The target is the mitochondrial protein Mmf1 from leotiomyceta: MLKSSSRLLSLYHFSPLSRLVTSSPRFSAQYTISRTYQARFHRQSVNMSGMTPIFAKDACPPAGPYSQAIRANGQLFVSGQIPADATGNLVEGNIGEKTQVCCNNIKAILDAAGSSVDKVVKVNVFITDMANFAEMNATYEKFFTHKPARSCVAVAQLPKGVPVEIECIALE

The starting binder is an antibody Fv: VH: QITLKESGPTLVKPTQTLTLTCTFSGFSSDEPNVVLSWIRQPPGKALEWLALITFDDYKANNPSLKSRLTVTKDTSKNQVVLTMTNMDPVDTATYYCARQRMFEPFKYWGQGTLVTVSS VL: DIQMTQSPSSLSTSVGDRVTITCRASQGIVDDLAWYQQKPGKAPKLLIYEASTLESGVASRFSGSGSGTDFTFTISSLQPEDVATYFCQQYLKQPFTFGQGTKLEIK

Backbone model:
């Protein structure tokens, strides 16, 4: 398998020279075109899994066996963000302030991935009491001004007893 | 095998600054979600959490002591350092270095060092 | 700050007896509660985390239960080596805070 090499290619070849050969891809020794090319194609666009974890220093670190986001297939899948700071401490405040911290964590994660908030296409908002919806939404709308697709649902509990958690999917 | 050991002066006069060093082995302080904390225990009293530093250099101090505490780390030396200013006899305690992962309790402790503050 | 209150402050009982210690948080901490054992002159040893999960290598006679604000630590059959001070700790929210401890002795 020859590569690149910065070297690129090689050239060995070819050089074009190979022009002589060019019209004979049917020859079997050569048919093999093959293995080397196939190996390259299989490794071209991805690392081992086709997934790249994202780590953002300025967001709350993961609280369990998950990544802050995964880049895959041209998209970023951002884990649910709770209202915790980069030391893992749960912030004080009303629901709007807690929503803002979730949004700040999302922004930090997207920035670390080389994306941006305006590339978010889907958001899921989880709250523990629908009475908090209007205050959450007031902060939300100032952050997601491009109006991505959204679900907002009430759930029985969230991790660490927080009242709000937000996840999203973004373009890279 | 993870170990931590505190070192520094065992006797300090009131108003002086205390500097304690924790030297550890078996892990790097830059490993994801690793957190190093300082915790103290006055003789016969409850433990009190003092300060932490995260793997990516975020810090937090107990608000009751915030202006007196500085924590730093040197990953290349496997050390974390606590500085505590304006020592007073009420600060007499055994001082522990401890490791946790973020969001988890303190699993690994040093043996502790008794610091006595007296004139 | 979340205050942690233990009861009793001391306990004297016999080998083989069941021991129960309680811990109350001044506000809900979900299940972010740990129990430690501390013998004289030694560092604390983690026994239980997440209120009820036994730390690796810890004897099965130790157990914990509870959530929210009220938590219980139990030794099912007291052994001589269990003489120590036991205390709880919340780790939901900074500053992390510890109970005052329960000194356990054998009659």
């Amino acid at each position: 398998m020859l590569k690149s090499s910065s070297r690129l290619l090689s050239l060995y070849h070819f050089s074009p020279l190979s022009r002589l050969v060019t019209s004979s891809p049917r020859f079997s020794a050569q048919y093999t075109i093959s293995r080397t090319y196939q190996a390259r194609f299989h490794r071209q666009s991805v690392n081992m899994s086709g997934m790249t974890p994202i780590f953002a220093k300025d967001a709350c670190p993961p609280a369990g066996p998950y990544s802050q986001a995964i880049r895959a297939n041209g998209q970023l899948f951002v884990s649910g963000q709770i209202p915790a700071d980069a030391t893992g401490n749960l912030v004080e405040g009303n629901i709007g302030e807690k929503t803002q911290v979730c949004c700040n964590n999302i922004k930090a994660i997207l920035d670390a991935a080389g994306s941006s908030v305006d590339k978010v296409v889907k958001v899921n908002v989880f709250i523990t009491d629908m009475a908090n919806f209007a205050e959450m939404n007031a902060t939300y709308e100032k952050f997601f001004t491009h109006k991505p697709a959204r679900s907002c649902v009430a759930v029985a509990q969230l991790p660490k007893g927080v009242p709000v958690e937000i996840e999203c999917i973004a373009l890279e | 095998q993870i170990t931590l050991k505190e070192s520094g002066p065992t006797l300090v006069k009131p108003t002086q600054t205390l500097t304690l060093t924790c030297t550890f082995s078996g892990f790097s302080s830059d490993e994801p979600n690793v957190v190093l904390s300082w915790i103290r225990q006055p003789p016969g009293k409850a433990l009190e959490w003092l300060a932490l530093i995260t793997f990516d250099d975020y810090k937090a101090n107990n608000p009751s002591l915030k202006s007196r505490l500085t924590v730093t780390k040197d990953t290349s030396k496997n050390q974390v350092v606590l500085t505590m200013t304006n020592m007073d006899p009420v600060d007499t305690a055994t001082y522990y270095c401890a490791r946790q992962r973020m969001f988890e309790p303190f699993k690994y402790w040093g043996q502790g060092t008794l610091v006595t503050v007296s004139s | 700050d979340i205050q942690m209150t233990q009861s009793p402050s001391s306990l004297s009982t016999s080998v083989g007896d069941r021991v129960t210690i309680t811990c109350r948080a001044s506000q809900g901490i979900v299940d972010d509660l740990a129990w430690y054992q501390q013998k004289p002159g030694k560092a604390p040893k983690l026994l239980i985390y997440e209120a009820s999960t036994l730390e690796s290598g810890v004897a099965s006679r130790f157990s914990g239960s509870g959530s929210g604000t009220d938590f219980t630590f139990t030794i099912s059959s007291l052994q001589p080596e269990d003489v120590a001070t036991y205390f709880c700790q919340q780790y939901l929210k900074q500053p992390f805070t510890f109970g005052q401890g329960t000194k356990l002795e054998i009659k």

All structures and binding outcomes here are computed predictions, and none comes from an assay. Binder residues are marked HC (heavy chain) or LC (light chain), and numbering runs sequentially along each chain shown.

The site is built mainly from target loops. The heavy chain covers the stretch from Phe55 to Ala63, both chains meet the stretch from Ala86 to Glu92, and the light chain reaches Lys160. Each variant is made from the best design so far and compared with it.

What LC Q94Y does is sharply reduce predicted binding. LC Gln94, in CDR-L3, hydrogen-bonds to target Thr87 and lies against target Asn89, to which its backbone also bonds. With tyrosine, no reliable bound arrangement emerges. The ring may be unable to reproduce the amide's hydrogen-bond geometry, and glutamine stays.

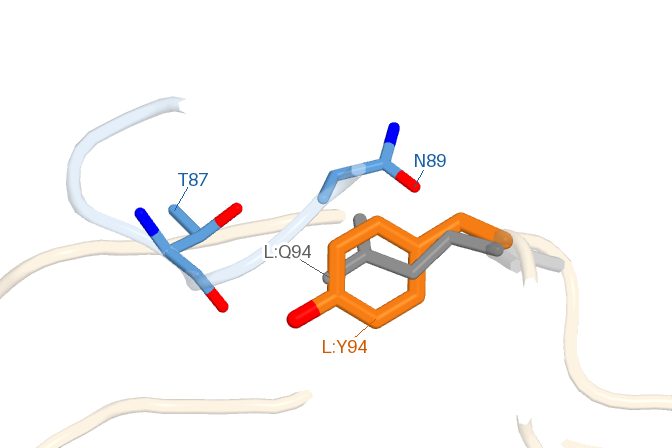
LC Q94Y laid onto the earlier pose, with the old side chain gray, the new one orange, and target Thr87 and Asn89 blue. These views use one predicted model apiece and draw its polar contacts as dashes; some don't hold up in repeat predictions, and the text doesn't count them.

With LC Q94N, predicted binding suffers severely, and the complex cannot be modelled with confidence. Asparagine keeps the amide but is one methylene shorter, so it may fall short of target Thr87. Together, the two substitutions suggest that this position needs both glutamine's chemistry and its reach.

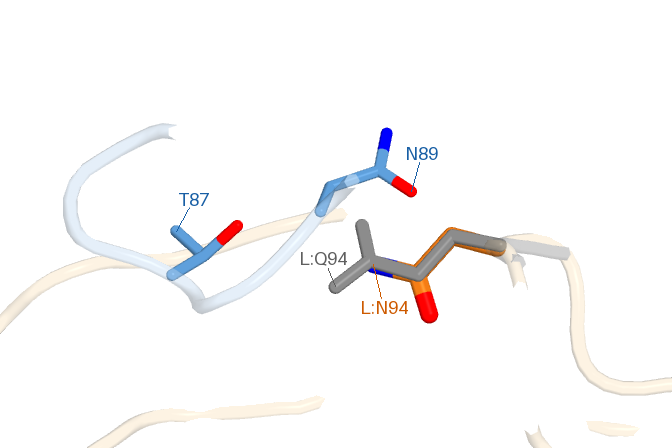
LC Q94N laid onto the earlier pose, beside target Thr87 and Asn89.

The HC M102I mutation greatly boosts predicted affinity for the target. In CDR-H3, methionine touches target Pro61, Thr87 and Gly88. Isoleucine keeps Pro61 and Thr87, while HC Leu52 also comes against Thr87. A shorter, branched hydrophobic side chain probably fits more snugly and gives up less freedom on binding. The mutation is carried forward.

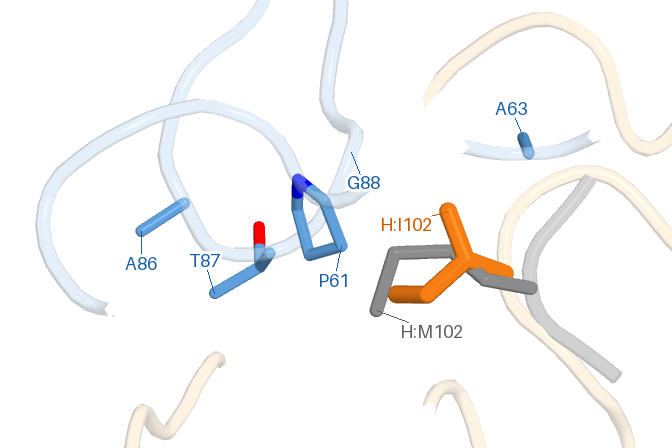
HC M102I among target Pro61, Ala63, Ala86, Thr87 and Gly88.

What LC K93R does is boost predicted binding. The CDR-L3 lysine rests on target Leu90 and forms a salt bridge with target Glu92. Arginine gives up that bridge but stays against Leu90 and hydrogen-bonds to its backbone. A bond to the main chain may be worth more here than an ion pair between flexible side chains. This variant becomes the best design so far.

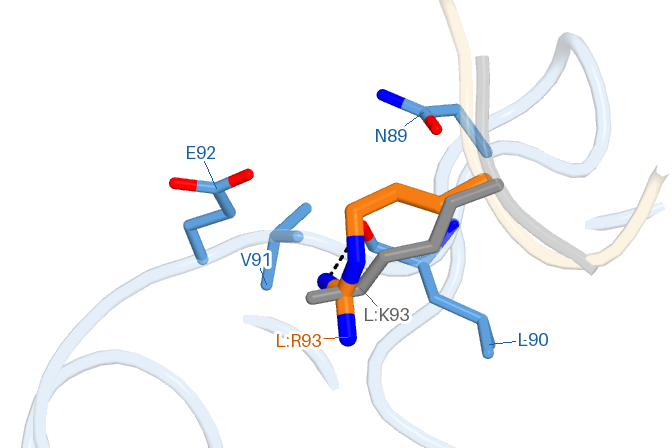
LC K93R beside target Asn89, Leu90, Val91 and Glu92.

As for HC Y58K, predicted binding is essentially unaffected. The CDR-H2 tyrosine contacts target Lys57, Asp58 and Ala86, with a hydrogen bond to Asp58. Lysine forms a salt bridge with Asp58 and keeps Ala86, but leaves Lys57. HC Asp56 also loses target Lys57, and HC Leu52 loses target Thr87. Gains and losses appear to cancel, and tyrosine stays.

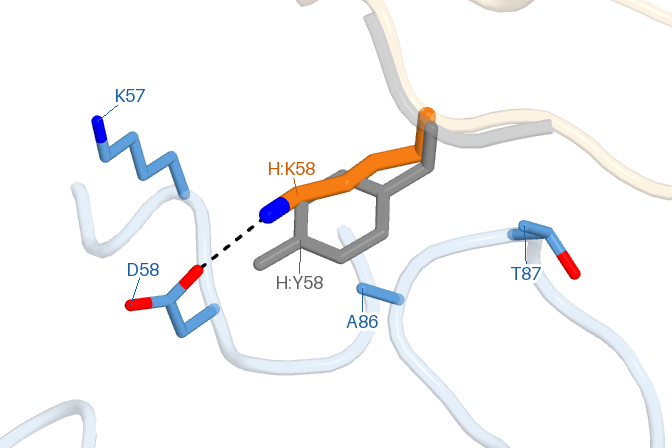
HC Y58K with target Lys57, Asp58, Ala86 and Thr87.

The HC I102Q mutation severely compromises predicted affinity. Isoleucine sits against target Pro61 and Thr87, whereas the glutamine variant has no dependable placement on the target. Glutamine resembles the original methionine in length, so its polarity is the likelier problem. Isoleucine is retained.

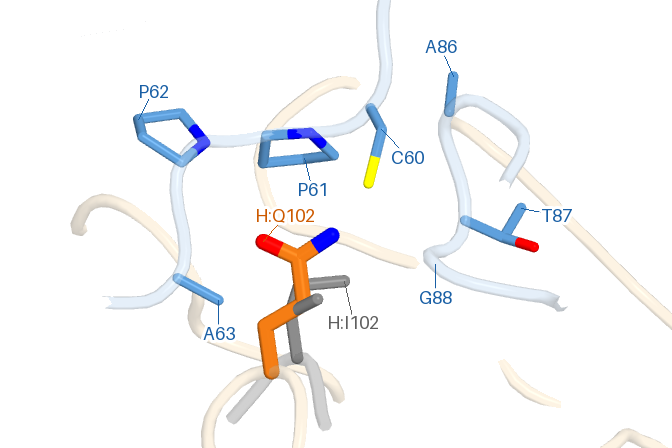
HC I102Q laid onto the earlier pose, near target Pro61, Ala63, Thr87 and Gly88.

What HC T54K does is greatly reduce predicted binding. The CDR-H2 threonine simply rests on target Thr87. Lysine keeps that contact and adds hydrogen bonds to the Thr87 backbone and to target Asn89, but the binder shifts. Although HC Tyr58 gains contacts with the same two residues, HC Leu52, Phe55 and Asp56 lose target Thr87, Phe55 and Lys57, respectively. The new bonds apparently cannot repay the disturbed packing, and threonine stays.

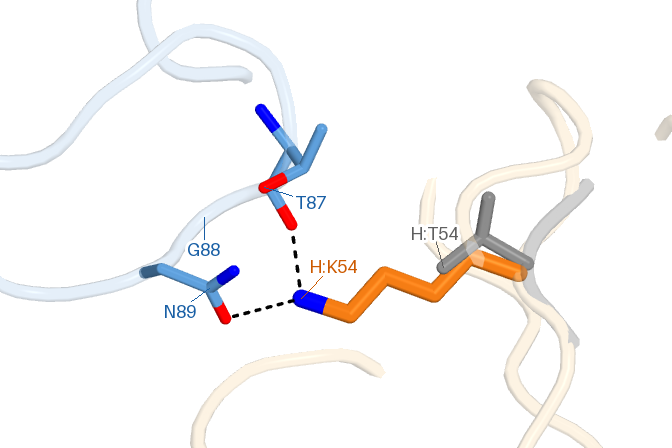
HC T54K with target Thr87, Gly88 and Asn89, the old binder laid onto the new pose.

In the case of HC F103Q, predicted binding suffers heavily. This CDR-H3 phenylalanine lies against target Cys60, Ala63, Gly88 and Lys160, linking the separate stretches of the site. Glutamine yields no credible complex, probably because a flexible amide cannot replace a broad nonpolar ring. The mutation is dropped.

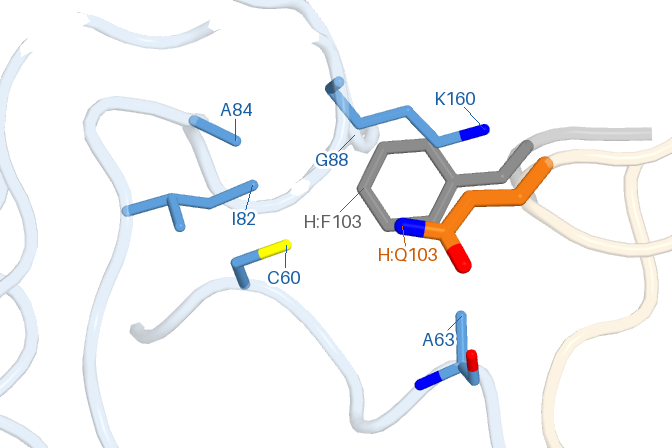
HC F103Q laid onto the earlier pose, among target Cys60, Ala63, Ile82, Ala84, Gly88 and Lys160.

The HC F103Y mutation compromises predicted affinity. Tyrosine keeps target Ala63 and Gly88 but trades Cys60 and Lys160 for Pro61 and Pro62, bonding to the Pro61 backbone. Meanwhile, HC Asn33 loses its hydrogen bond to the target Pro62 backbone, and HC Phe55 loses target Pro61. Accommodating the hydroxyl seems to cost the neighbors their contacts, and phenylalanine stays.

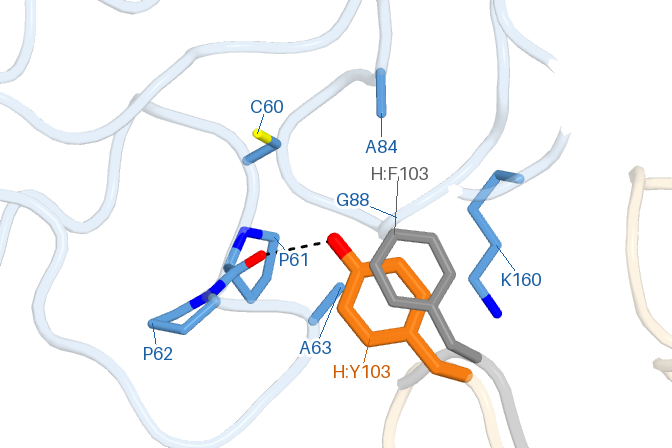
HC F103Y among target Cys60, Pro61, Pro62, Ala63, Gly88 and Lys160.

What LC D32F does is cut predicted binding drastically. LC Asp32, in CDR-L1, forms a salt bridge with target Lys160. Phenylalanine replaces the charge with bulk, and no trustworthy pose results. Either change could be responsible, and aspartate is retained.

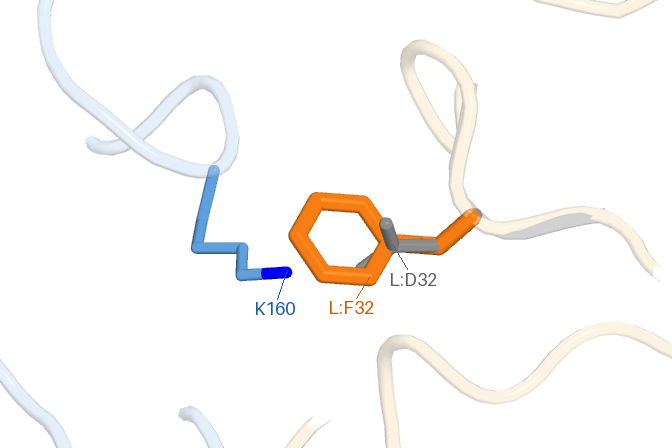
LC D32F laid onto the earlier pose, beside target Lys160.

With HC D56V, predicted binding improves. The CDR-H2 aspartate touches target Lys57 and makes a backbone hydrogen bond to it, but no salt bridge. Valine loses the bond and nestles against both target Phe55 and Lys57. An aromatic ring and a lysine's hydrocarbon stem plausibly suit a nonpolar partner better. The mutation is carried forward.

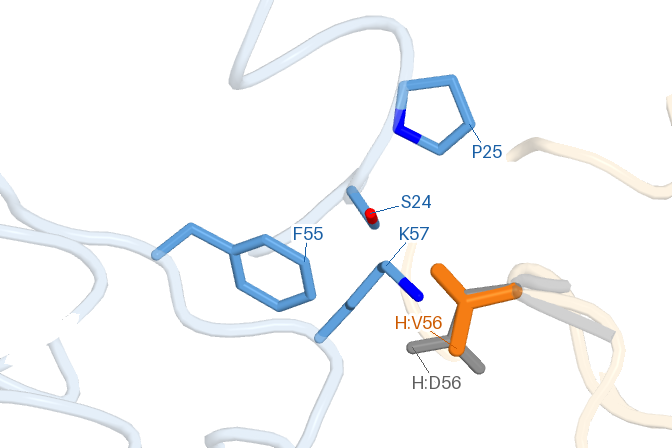
HC D56V with target Phe55 and Lys57, the old binder laid onto the new pose.

The HC F103W mutation leaves predicted affinity about the same. Tryptophan keeps all of phenylalanine's partners, reaches target Ile82 and hydrogen-bonds to the target Gly88 backbone. The pose shifts, however, and making room for the larger ring may offset these gains. The best design so far keeps phenylalanine.

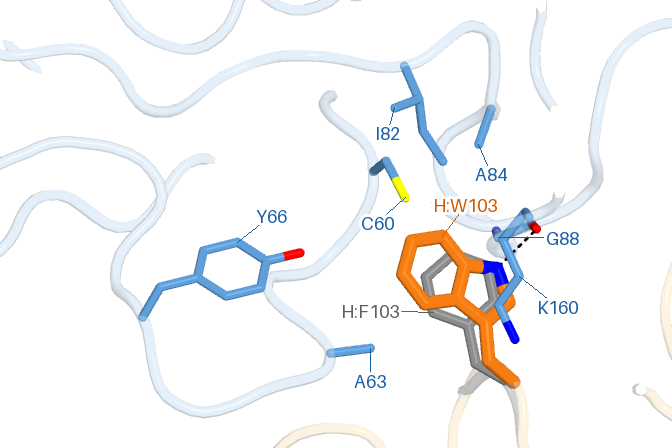
HC F103W among target Cys60, Ala63, Ile82, Gly88 and Lys160.

What LC E50A does, basically, is leave predicted binding as it was. Neither glutamate nor alanine at this CDR-L2 position makes a lasting contact with the target. The binder shifts and LC Arg93 gains a hydrogen bond to the backbone of target Val91, without evident benefit. The mutation is not kept.

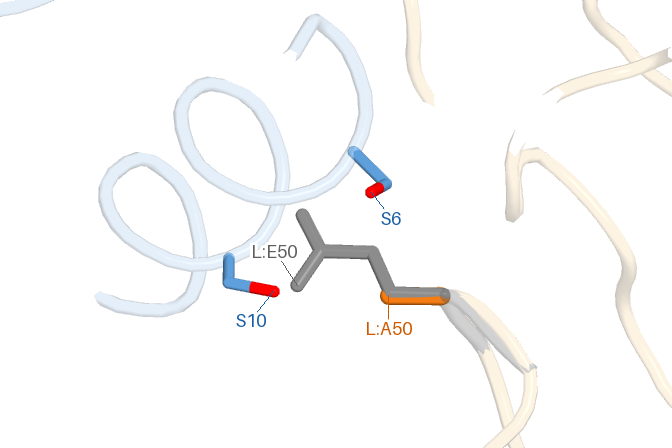
LC E50A with target Ser6 and Ser10, the old binder laid onto the new pose.

As for LC E50K, predicted binding is little affected. Where glutamate has no persistent partner, lysine puts a positive charge near target Lys160. Any repulsion seems weak, perhaps because the side chain can turn toward solvent. Glutamate stays.

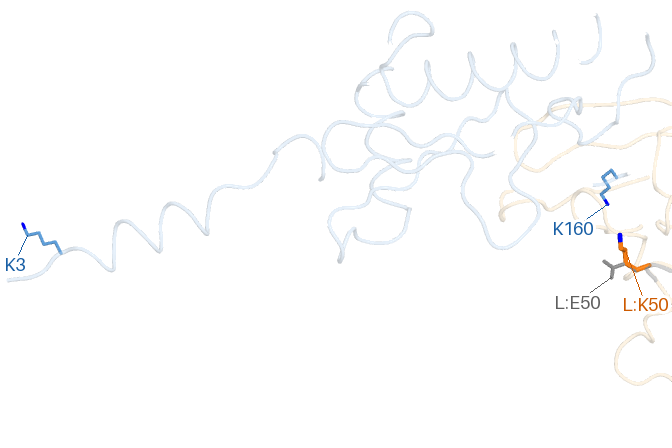
LC E50K with target Lys3 and Lys160.

The best design overall, HC M102I + HC D56V + LC K93R, has a confidently modelled interface and is predicted to bind far better than the start: VH: QITLKESGPTLVKPTQTLTLTCTFSGFSSDEPNVVLSWIRQPPGKALEWLALITFVDYKANNPSLKSRLTVTKDTSKNQVVLTMTNMDPVDTATYYCARQRIFEPFKYWGQGTLVTVSS VL: DIQMTQSPSSLSTSVGDRVTITCRASQGIVDDLAWYQQKPGKAPKLLIYEASTLESGVASRFSGSGSGTDFTFTISSLQPEDVATYFCQQYLRQPFTFGQGTKLEIK

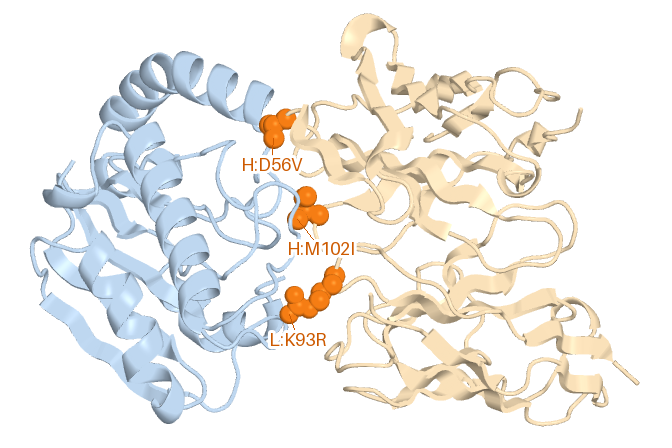
The whole final complex, with the target pale blue, the binder pale orange and the side chains that differ from the start as orange spheres.

Against this target, the predictions favor nonpolar heavy-chain contacts alongside well-placed polar ones from the light chain. HC 102 does best with branched, hydrophobic isoleucine against target Pro61 and Thr87. HC 103 calls for an aromatic ring, with phenylalanine and tryptophan about equal and tyrosine poorer. HC 56 prefers valine to aspartate beside target Phe55 and Lys57. On the light chain, the favored pairs are LC Gln94 with target Thr87 and Asn89, LC Asp32 with target Lys160, and LC Arg93 with the backbone of target Leu90.

HC 58 accepts tyrosine or lysine as a partner for target Asp58, and LC 50 tolerates acidic, neutral and basic side chains. The predictions argue against glutamine at HC 102 or 103, a shorter or aromatic residue at LC 94, a bulky nonpolar one at LC 32, and a long, charged one at HC 54, even when it brings new hydrogen bonds.